The site on this 7-carboxy-7-deazaguanine synthase from Elusimicrobiota posed a problem of mixed chemistry. Built mostly from loops, it set aliphatic and aromatic side chains among acids, hydroxyls and exposed backbone, so a binder had to cover nonpolar surface while accommodating the polar groups beside it.

Target sequence, possibly a single domain of the enzyme: MQAPSFKLTEIFYSLQGEGMYTGTAAVFVRLSGCLMGCSFCDTDFKENFVMTSEEIIKEVKKYPSKIVIITGGEPAEQDICALIKSLKQAGLKVHIETNGSIYFDAQGVDNLTVSPKTYVDPNMLKSAHVIKIVVGQDTDISDLKKYFNYASEGRLIYLQPESNKQENIDLCVKLIKENPFLRLSLQTHKFAKIP

Starting design, a helical minibinder of 84 residues: QDPDDVDFERYEDERDLDELIARFARERPSRPPSADASEAAREVRVAKGRYLSLLAAWSPRERRRQRRLLRRLFVARLRAARRM

The predicted pose of the binder on its target:
Amino acid sequence: MQAPSFKLTEIFYSLQGEGMYTGTAAVFVRLSGCLMGCSFCDTDFKENFVMTSEEIIKEVKKYPSKIVIITGGEPAEQDICALIKSLKQAGLKVHIETNGSIYFDAQGVDNLTVSPKTYVDPNMLKSAHVIKIVVGQDTDISDLKKYFNYASEGRLIYLQPESNKQENIDLCVKLIKENPFLRLSLQTHKFAKIP
Amino acid sequence: QDPDDVDFERYEDERDLDELIARFARERPSRPPSADASEAAREVRVAKGRYLSLLAAWSPRERRRQRRLLRRLFVARLRAARRM
């Protein structure tokens, strides 16, 4: 049986800098975002390389952590259900960071973080353990509240100030004080100067 | 821009694509099984997500101008996926 293949831009060992698992050591697997070159896609093609799921597992197991964070451009553009299955069968814990625009079955994922950008599939939001919303000065605050209905048992909502700028931090803190079920997510890896 | 107007337009776009997907599933002729029906289903979900993301990123004027083209591209994608 052939192991499935994936296109990656990088794979590296570092700390999670954002959200619920901030400070946790993990192997980051960054999948290539745009694979097909759509005329409506603004993403530049980036250099990538191909690894089978078996090769990814071998690379991940060089490091002490059993946590793999799948991220990228948008990882759901590839067959990540196959990747999740392989990683779980190898005894690894799987975290995924997605913008939620493409539905996939997240069965087996230990932490699914959905960070809506533009469109988000409602069933991806319902599958999320964490919803992480980037807040900047141009963010429509009334539109932001549509995500509050997902703050049910087992789902956490984080506000992340864009670029760690103080004015965005102040806005997030104000919103969290007004809605205490929200949490603050800073990009702590930028302060620590790690990838 | 009125937040209710934006949400209503996104709902209509998503519903239109879902109706197209359902119509193509009902209209599928009897034929030999495809080599990878699971891959075809994934490609349709990817196309849906990308189409809706592009519309959501554009101004209301640009969305009105581009809906017909994007819908035609999506239908072509459904036809291609059906052949798999």

None of these binders was made or assayed; all structures and effects on binding were computed. Each mutant was built from the best design so far, called the parent, and compared with it. Mutations always refer to the binder.

## Mutant 1: L52R+S53W+L54W

L52R+S53W+L54W ranked far lower than the starting design. In the parent's helix 2, L52 lay against target Y119 and L54 against target F40, while S53 grazed target S101, T118 and Y119. The mutant could not be placed reliably. Added charge and bulk may have disrupted the fit, but no single mutation could be blamed.

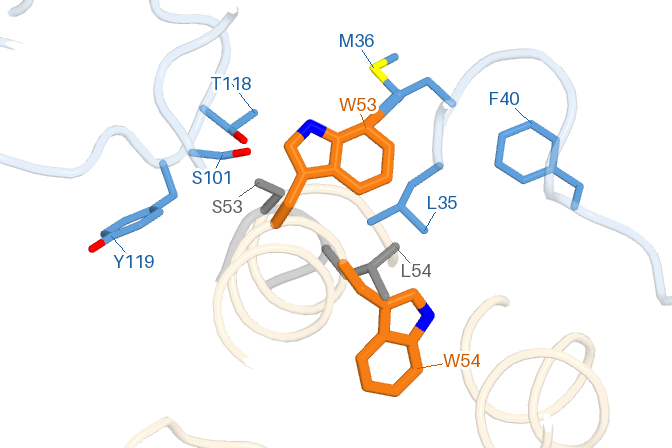
S53W and L54W near target L35, M36, F40, S101, T118 and Y119, with old side chains gray, new ones orange and target residues blue. Each close-up shows one of several predicted models, with close polar atoms joined by dashes; the text counts only contacts that most of the models share.

## Mutant 2: R45G+K48F

With R45G+K48F, computed binding went down sharply. On helix 2, R45 had rested on target Y103 and hydrogen-bonded to its backbone, whereas K48 only brushed target Y119 and D121. No dependable complex emerged. Glycine could supply neither arginine contact, although its effect was not separated from that of K48F.

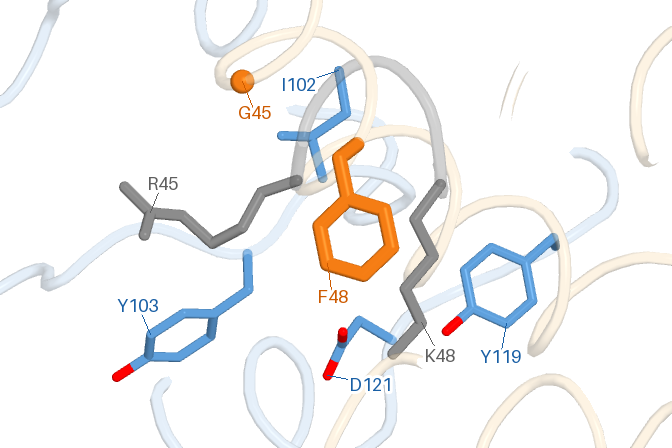
R45G and K48F overlaid on the parent's pose, with target I102, Y103, Y119 and D121.

## Mutant 3: E14R

E14R was expected to help and became the parent. In helix 1, E14 had touched and hydrogen-bonded to target Y119, but sat near the acidic target D121. R14 made no lasting contact, so relief of repulsion was a plausible explanation. The binder also shifted: its S53 gained a backbone hydrogen bond with target T118, its R10 left the like-charged target K146, and its L54 and L70 came off target F40.

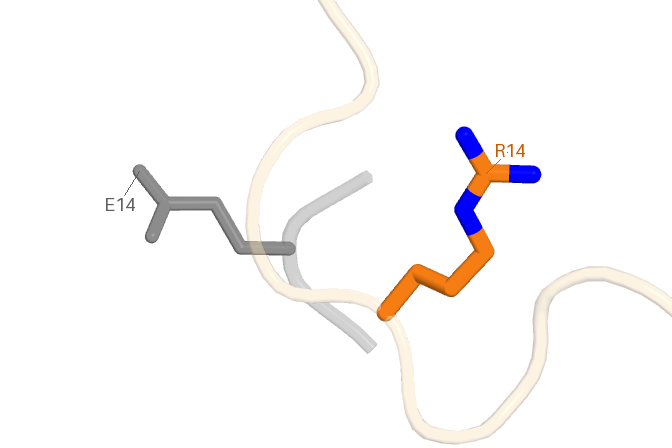
E14R with the old binder overlaid on the new pose and no target residue near enough to draw.

## Mutant 4: L54F+L73I

L54F+L73I was expected to hurt considerably. In the shifted parent, L54 of helix 2 leaned on target M36, and L73 of helix 3 had no persistent partner. Phenylalanine may have fitted poorly there, but without a credible pose this remained conjecture.

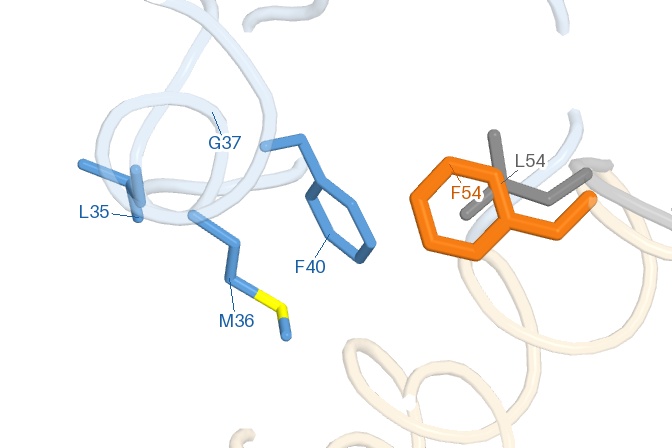
L54F beside target L35, M36, G37 and F40.

## Mutant 5: R45E+S53D

Computed binding fell steeply for R45E+S53D. It replaced the arginine that held target Y103 and the serine that shared a backbone hydrogen bond with target T118. Two new carboxylates may have suited this partly acidic site badly, though the pose was too uncertain to tell.

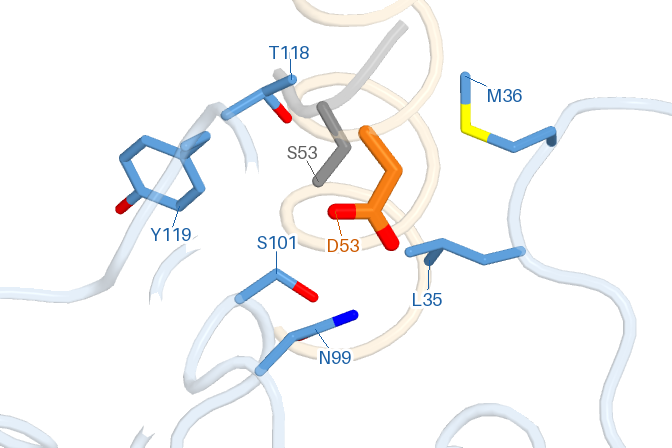
S53D overlaid on the parent's pose, with target L35, M36, N99, S101, T118 and Y119.

## Mutant 6: R45V

R45V ranked far below the parent and gave no trustworthy pose. This mutant isolated position 45. Valine was probably too short to cover the ring of target Y103, and its side chain had no donor for that residue's backbone. Its lower helix propensity may also have mattered.

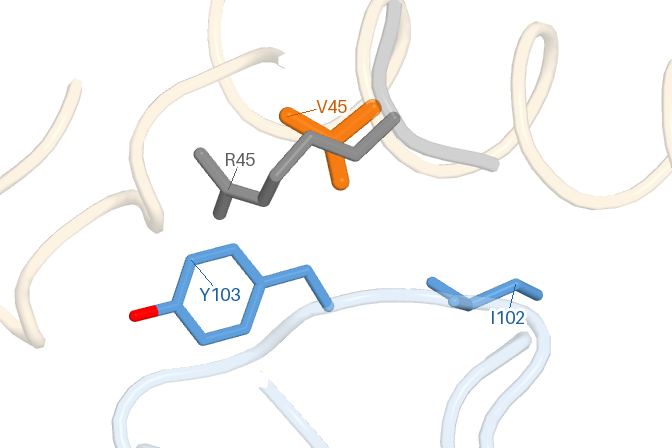
R45V beside target I102 and Y103.

## Mutant 7: R50Q+S53W+R77I

With R50Q+S53W+R77I, computed binding went up greatly, and all three mutations were carried forward. On helix 2, Q50 exchanged a salt bridge with target E77 for a hydrogen bond and also met target L35. W53 kept the backbone hydrogen bond with target T118, added another hydrogen bond to it, and spread across target M36, F40, S101 and T118. Position 77 of helix 3 had no stable contact before or after. Elsewhere, binder R14 reached target P122, while binder R42 lost its bond to the target E77 backbone and binder L69 left target F40.

The indole, a broad ring system with an NH donor, appeared well matched to this mixed surface, although the gain belonged to the set. S53W had also been in mutant 1, so its context evidently mattered.

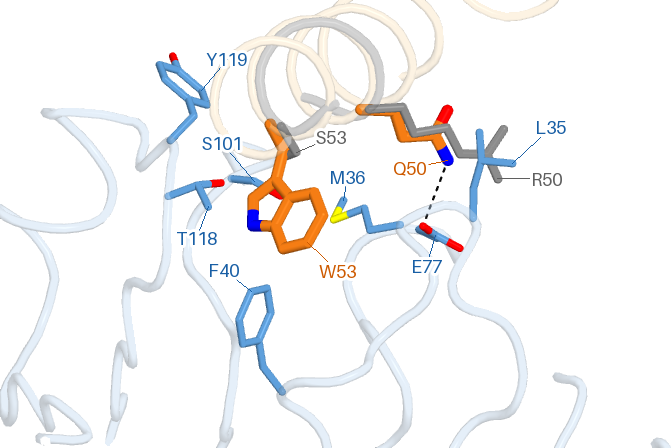
S53W and R50Q among target L35, M36, F40, E77, S101, T118 and Y119.

## Mutant 8: R42Y+G49H+W53F

R42Y+G49H+W53F ranked much lower than the new parent. Along helix 2, R42 had lain against target D79, and G49 had skimmed target S101, I102 and Y119. Histidine may have crowded that close approach, and phenylalanine lacked the donor of W53. No reliable model was available to distinguish these causes.

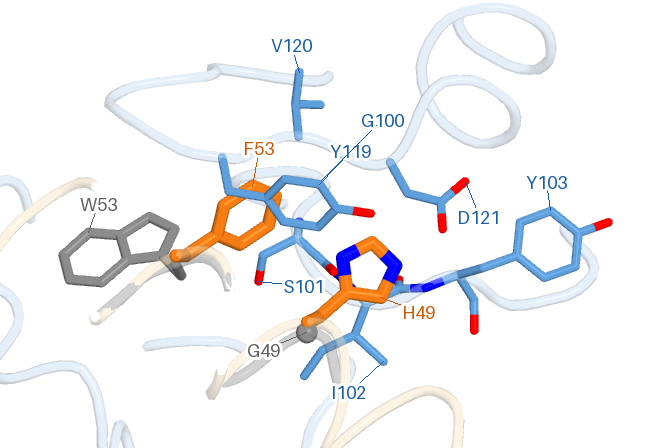
W53F and G49H overlaid on the parent's pose, near target S101, I102, Y103 and Y119.

## Mutant 9: L73N

L73N was expected to hurt badly. L73 had made only glancing contact with target L35, too little to explain the result, and the mutant's placement was unresolved. A polar residue of low helix propensity may have unsettled helix 3.

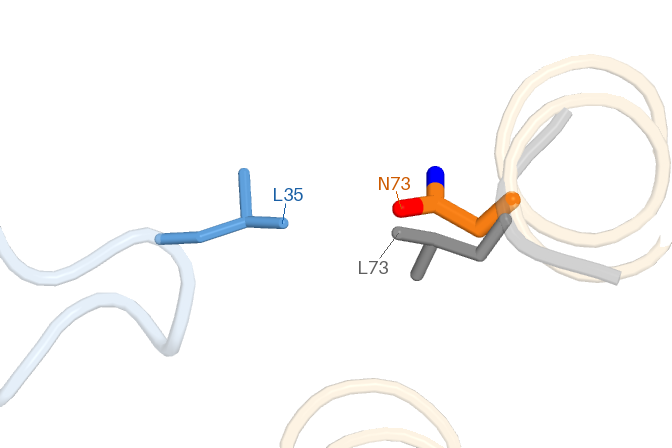
L73N overlaid on the parent's pose, beside target L35.

## Mutant 10: R45P+V46K

R45P+V46K sent computed binding far down. R45 had engaged target Y103, and V46 had nestled against target E77 and I102. Proline could have distorted helix 2 as well as removing the arginine contacts, and lysine may have fitted poorly in place of valine. No convincing pose was found.

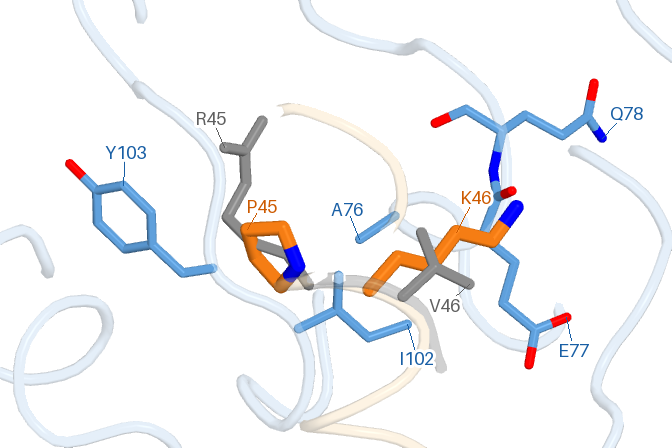
V46K and R45P overlaid on the parent's pose, with target A76, E77, Q78, I102 and Y103.

## Mutant 11: F8M+S38A

F8M+S38A ranked higher and became the parent. Neither loop position 8 nor helix 2 position 38 contacted the target consistently, before or after, so direct contacts did not explain the gain. Binder E39 no longer sat near the like-charged target D79, and alanine may have steadied the helix, but neither mutation was tried alone.

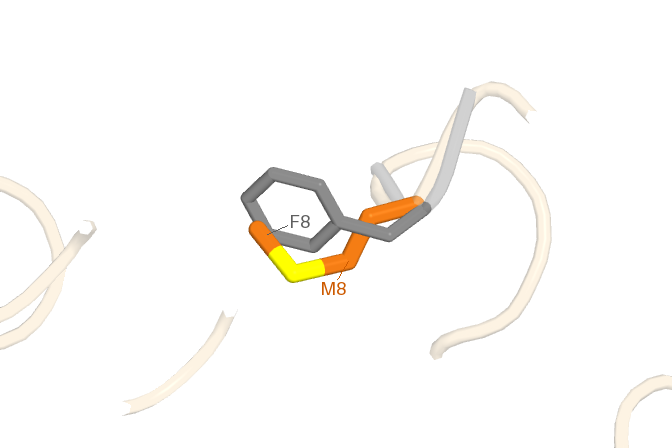
F8M, with no target residue close enough to be shown.

## Mutant 12: R45T+A56L

For R45T+A56L, computed binding dropped heavily, leaving no well-defined complex. Threonine, short and branched like valine, probably could not replace arginine at target Y103. Farther along helix 2, A56 had sat against target T118, where leucine may have lacked room.

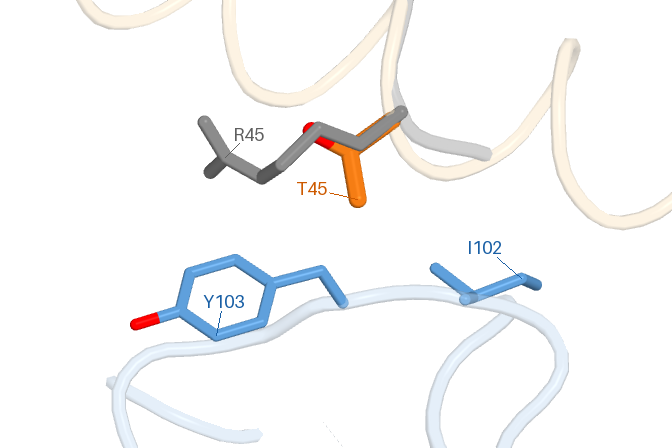
R45T overlaid on the parent's pose, beside target I102 and Y103.

## Mutant 13: R14G+V46I+W53S

R14G+V46I+W53S ranked far lower. G14 gave up the arginine's contacts with target Y119 and P122. S53 kept the backbone hydrogen bond with target T118 but lost the other bond and the packing against target M36 and S101. I46 still met target E77 and I102, and binder K48 gained a salt bridge to target D121. Removal of the two large side chains seemed the likeliest cause.

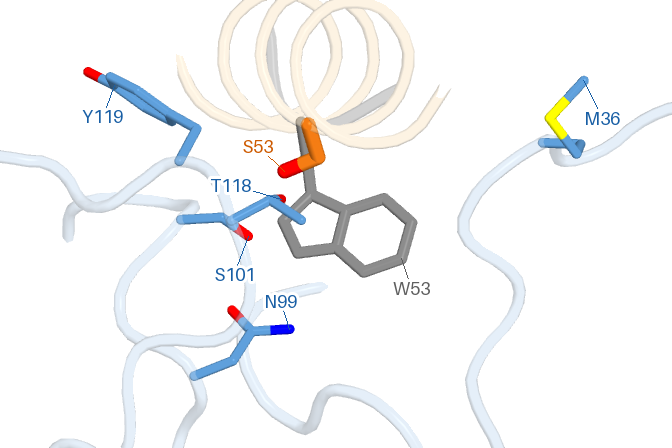
W53S among target M36, N99, S101, T118 and Y119.

## Mutant 14: R14E+R45Q

R14E+R45Q was expected to hurt severely. E14 recovered its hydrogen bond to target Y119 but lost target P122, and like charges again drew close: binder D7 to target D143, and binder R10 to target K146. Q45 merely brushed target I102 and Y103 without the backbone bond, suggesting that a donor on a shorter side chain was insufficient.

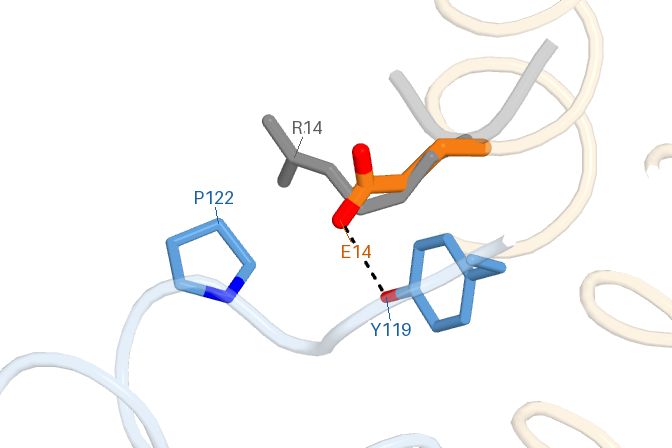
R14E beside target Y119 and P122.

## Mutant 15: R45H+L54M+A56L

Computed binding went down markedly with R45H+L54M+A56L. In the parent, L54 only grazed target L35, while R45 and A56 rested on target Y103 and T118, respectively. The mutant had no assured pose. Loss of the arginine may have sufficed, so little could be learned about the other two mutations.

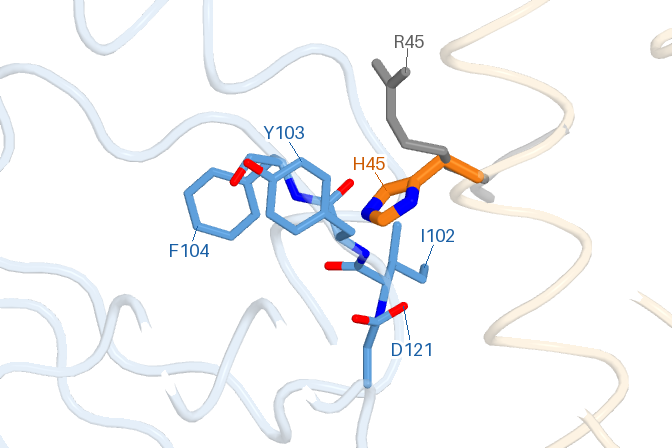
R45H overlaid on the parent's pose, with target I102, Y103, F104 and D121.

## Mutant 16: V46L+W53M

V46L+W53M ranked much lower. L46 retained valine's partners, target E77 and I102. M53 touched target L35 and S101 and kept the backbone bond with target T118, but lost target M36 and the additional T118 hydrogen bond. A flexible nonpolar chain seemed a poor substitute for indole, although V46L could have contributed.

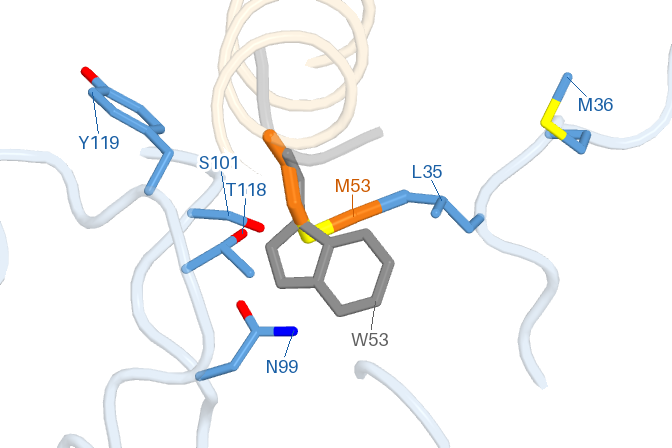
W53M among target L35, M36, N99, S101, T118 and Y119.

## Mutant 17: R45T+L52F+A57Q

R45T+L52F+A57Q was expected to hurt greatly. Besides removing the arginine at target Y103, it enlarged two helix 2 residues: L52, which had leaned on target Y119, and A57, which had skimmed target T118. The pose was indeterminate and the effects could not be separated.

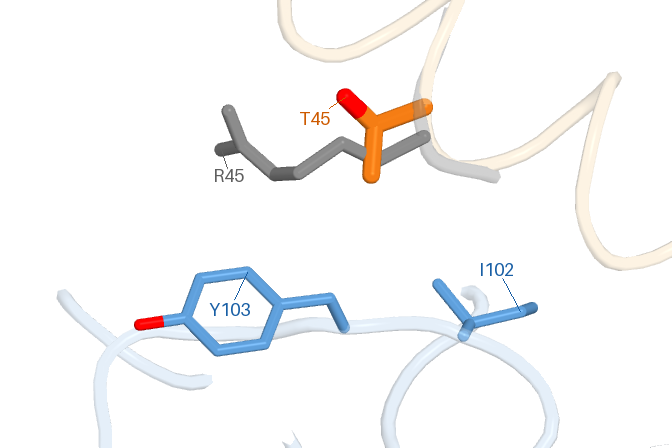
R45T beside target I102 and Y103.

## The best design and what the target favored

Mutant 11 was the best overall and ranked far higher than the start, with a confidently predicted interface. It carried F8M+E14R+S38A+R50Q+S53W+R77I.

Final sequence: QDPDDVDMERYEDRRDLDELIARFARERPSRPPSADAAEAAREVRVAKGQYLWLLAAWSPRERRRQRRLLRRLFVAILRAARRM

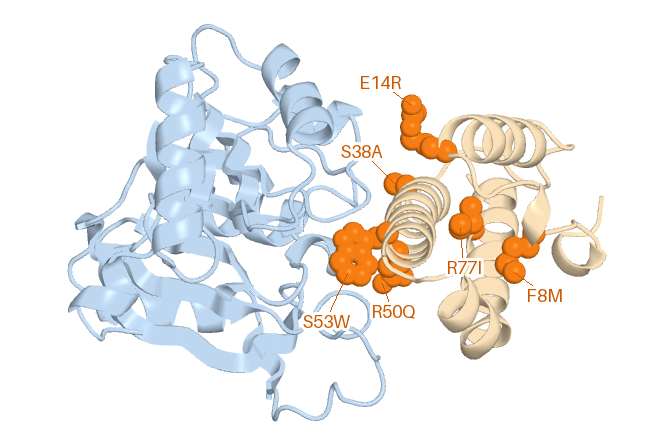
The whole final complex, with the target pale blue, the binder pale orange and side chains that differ from the start as orange spheres.

The predictions favored an interface carried by binder helix 2. Position 45 called for arginine, which could both lie on target Y103 and reach its backbone. Position 53 favored tryptophan, covering target M36 and S101 while hydrogen-bonding to target T118, though it was never changed alone. Around these, binder V46 met target E77 and I102, the neutral, polar Q50 joined target L35 and E77, L52 covered target Y119, and the small A56 fitted against target T118. At the flanks, binder R42 lay on target D79, arginine was preferred to glutamate at binder position 14, and binder L69 and L73 offered nonpolar surface to target L35.

The predictions disfavored every mutant that replaced R45 or W53, as well as asparagine at binder position 73. More tentatively, they argued against acids near target D79 and D121, and against added bulk at binder positions 49, 52, 54 and 56, which was tried only in combination with other mutations.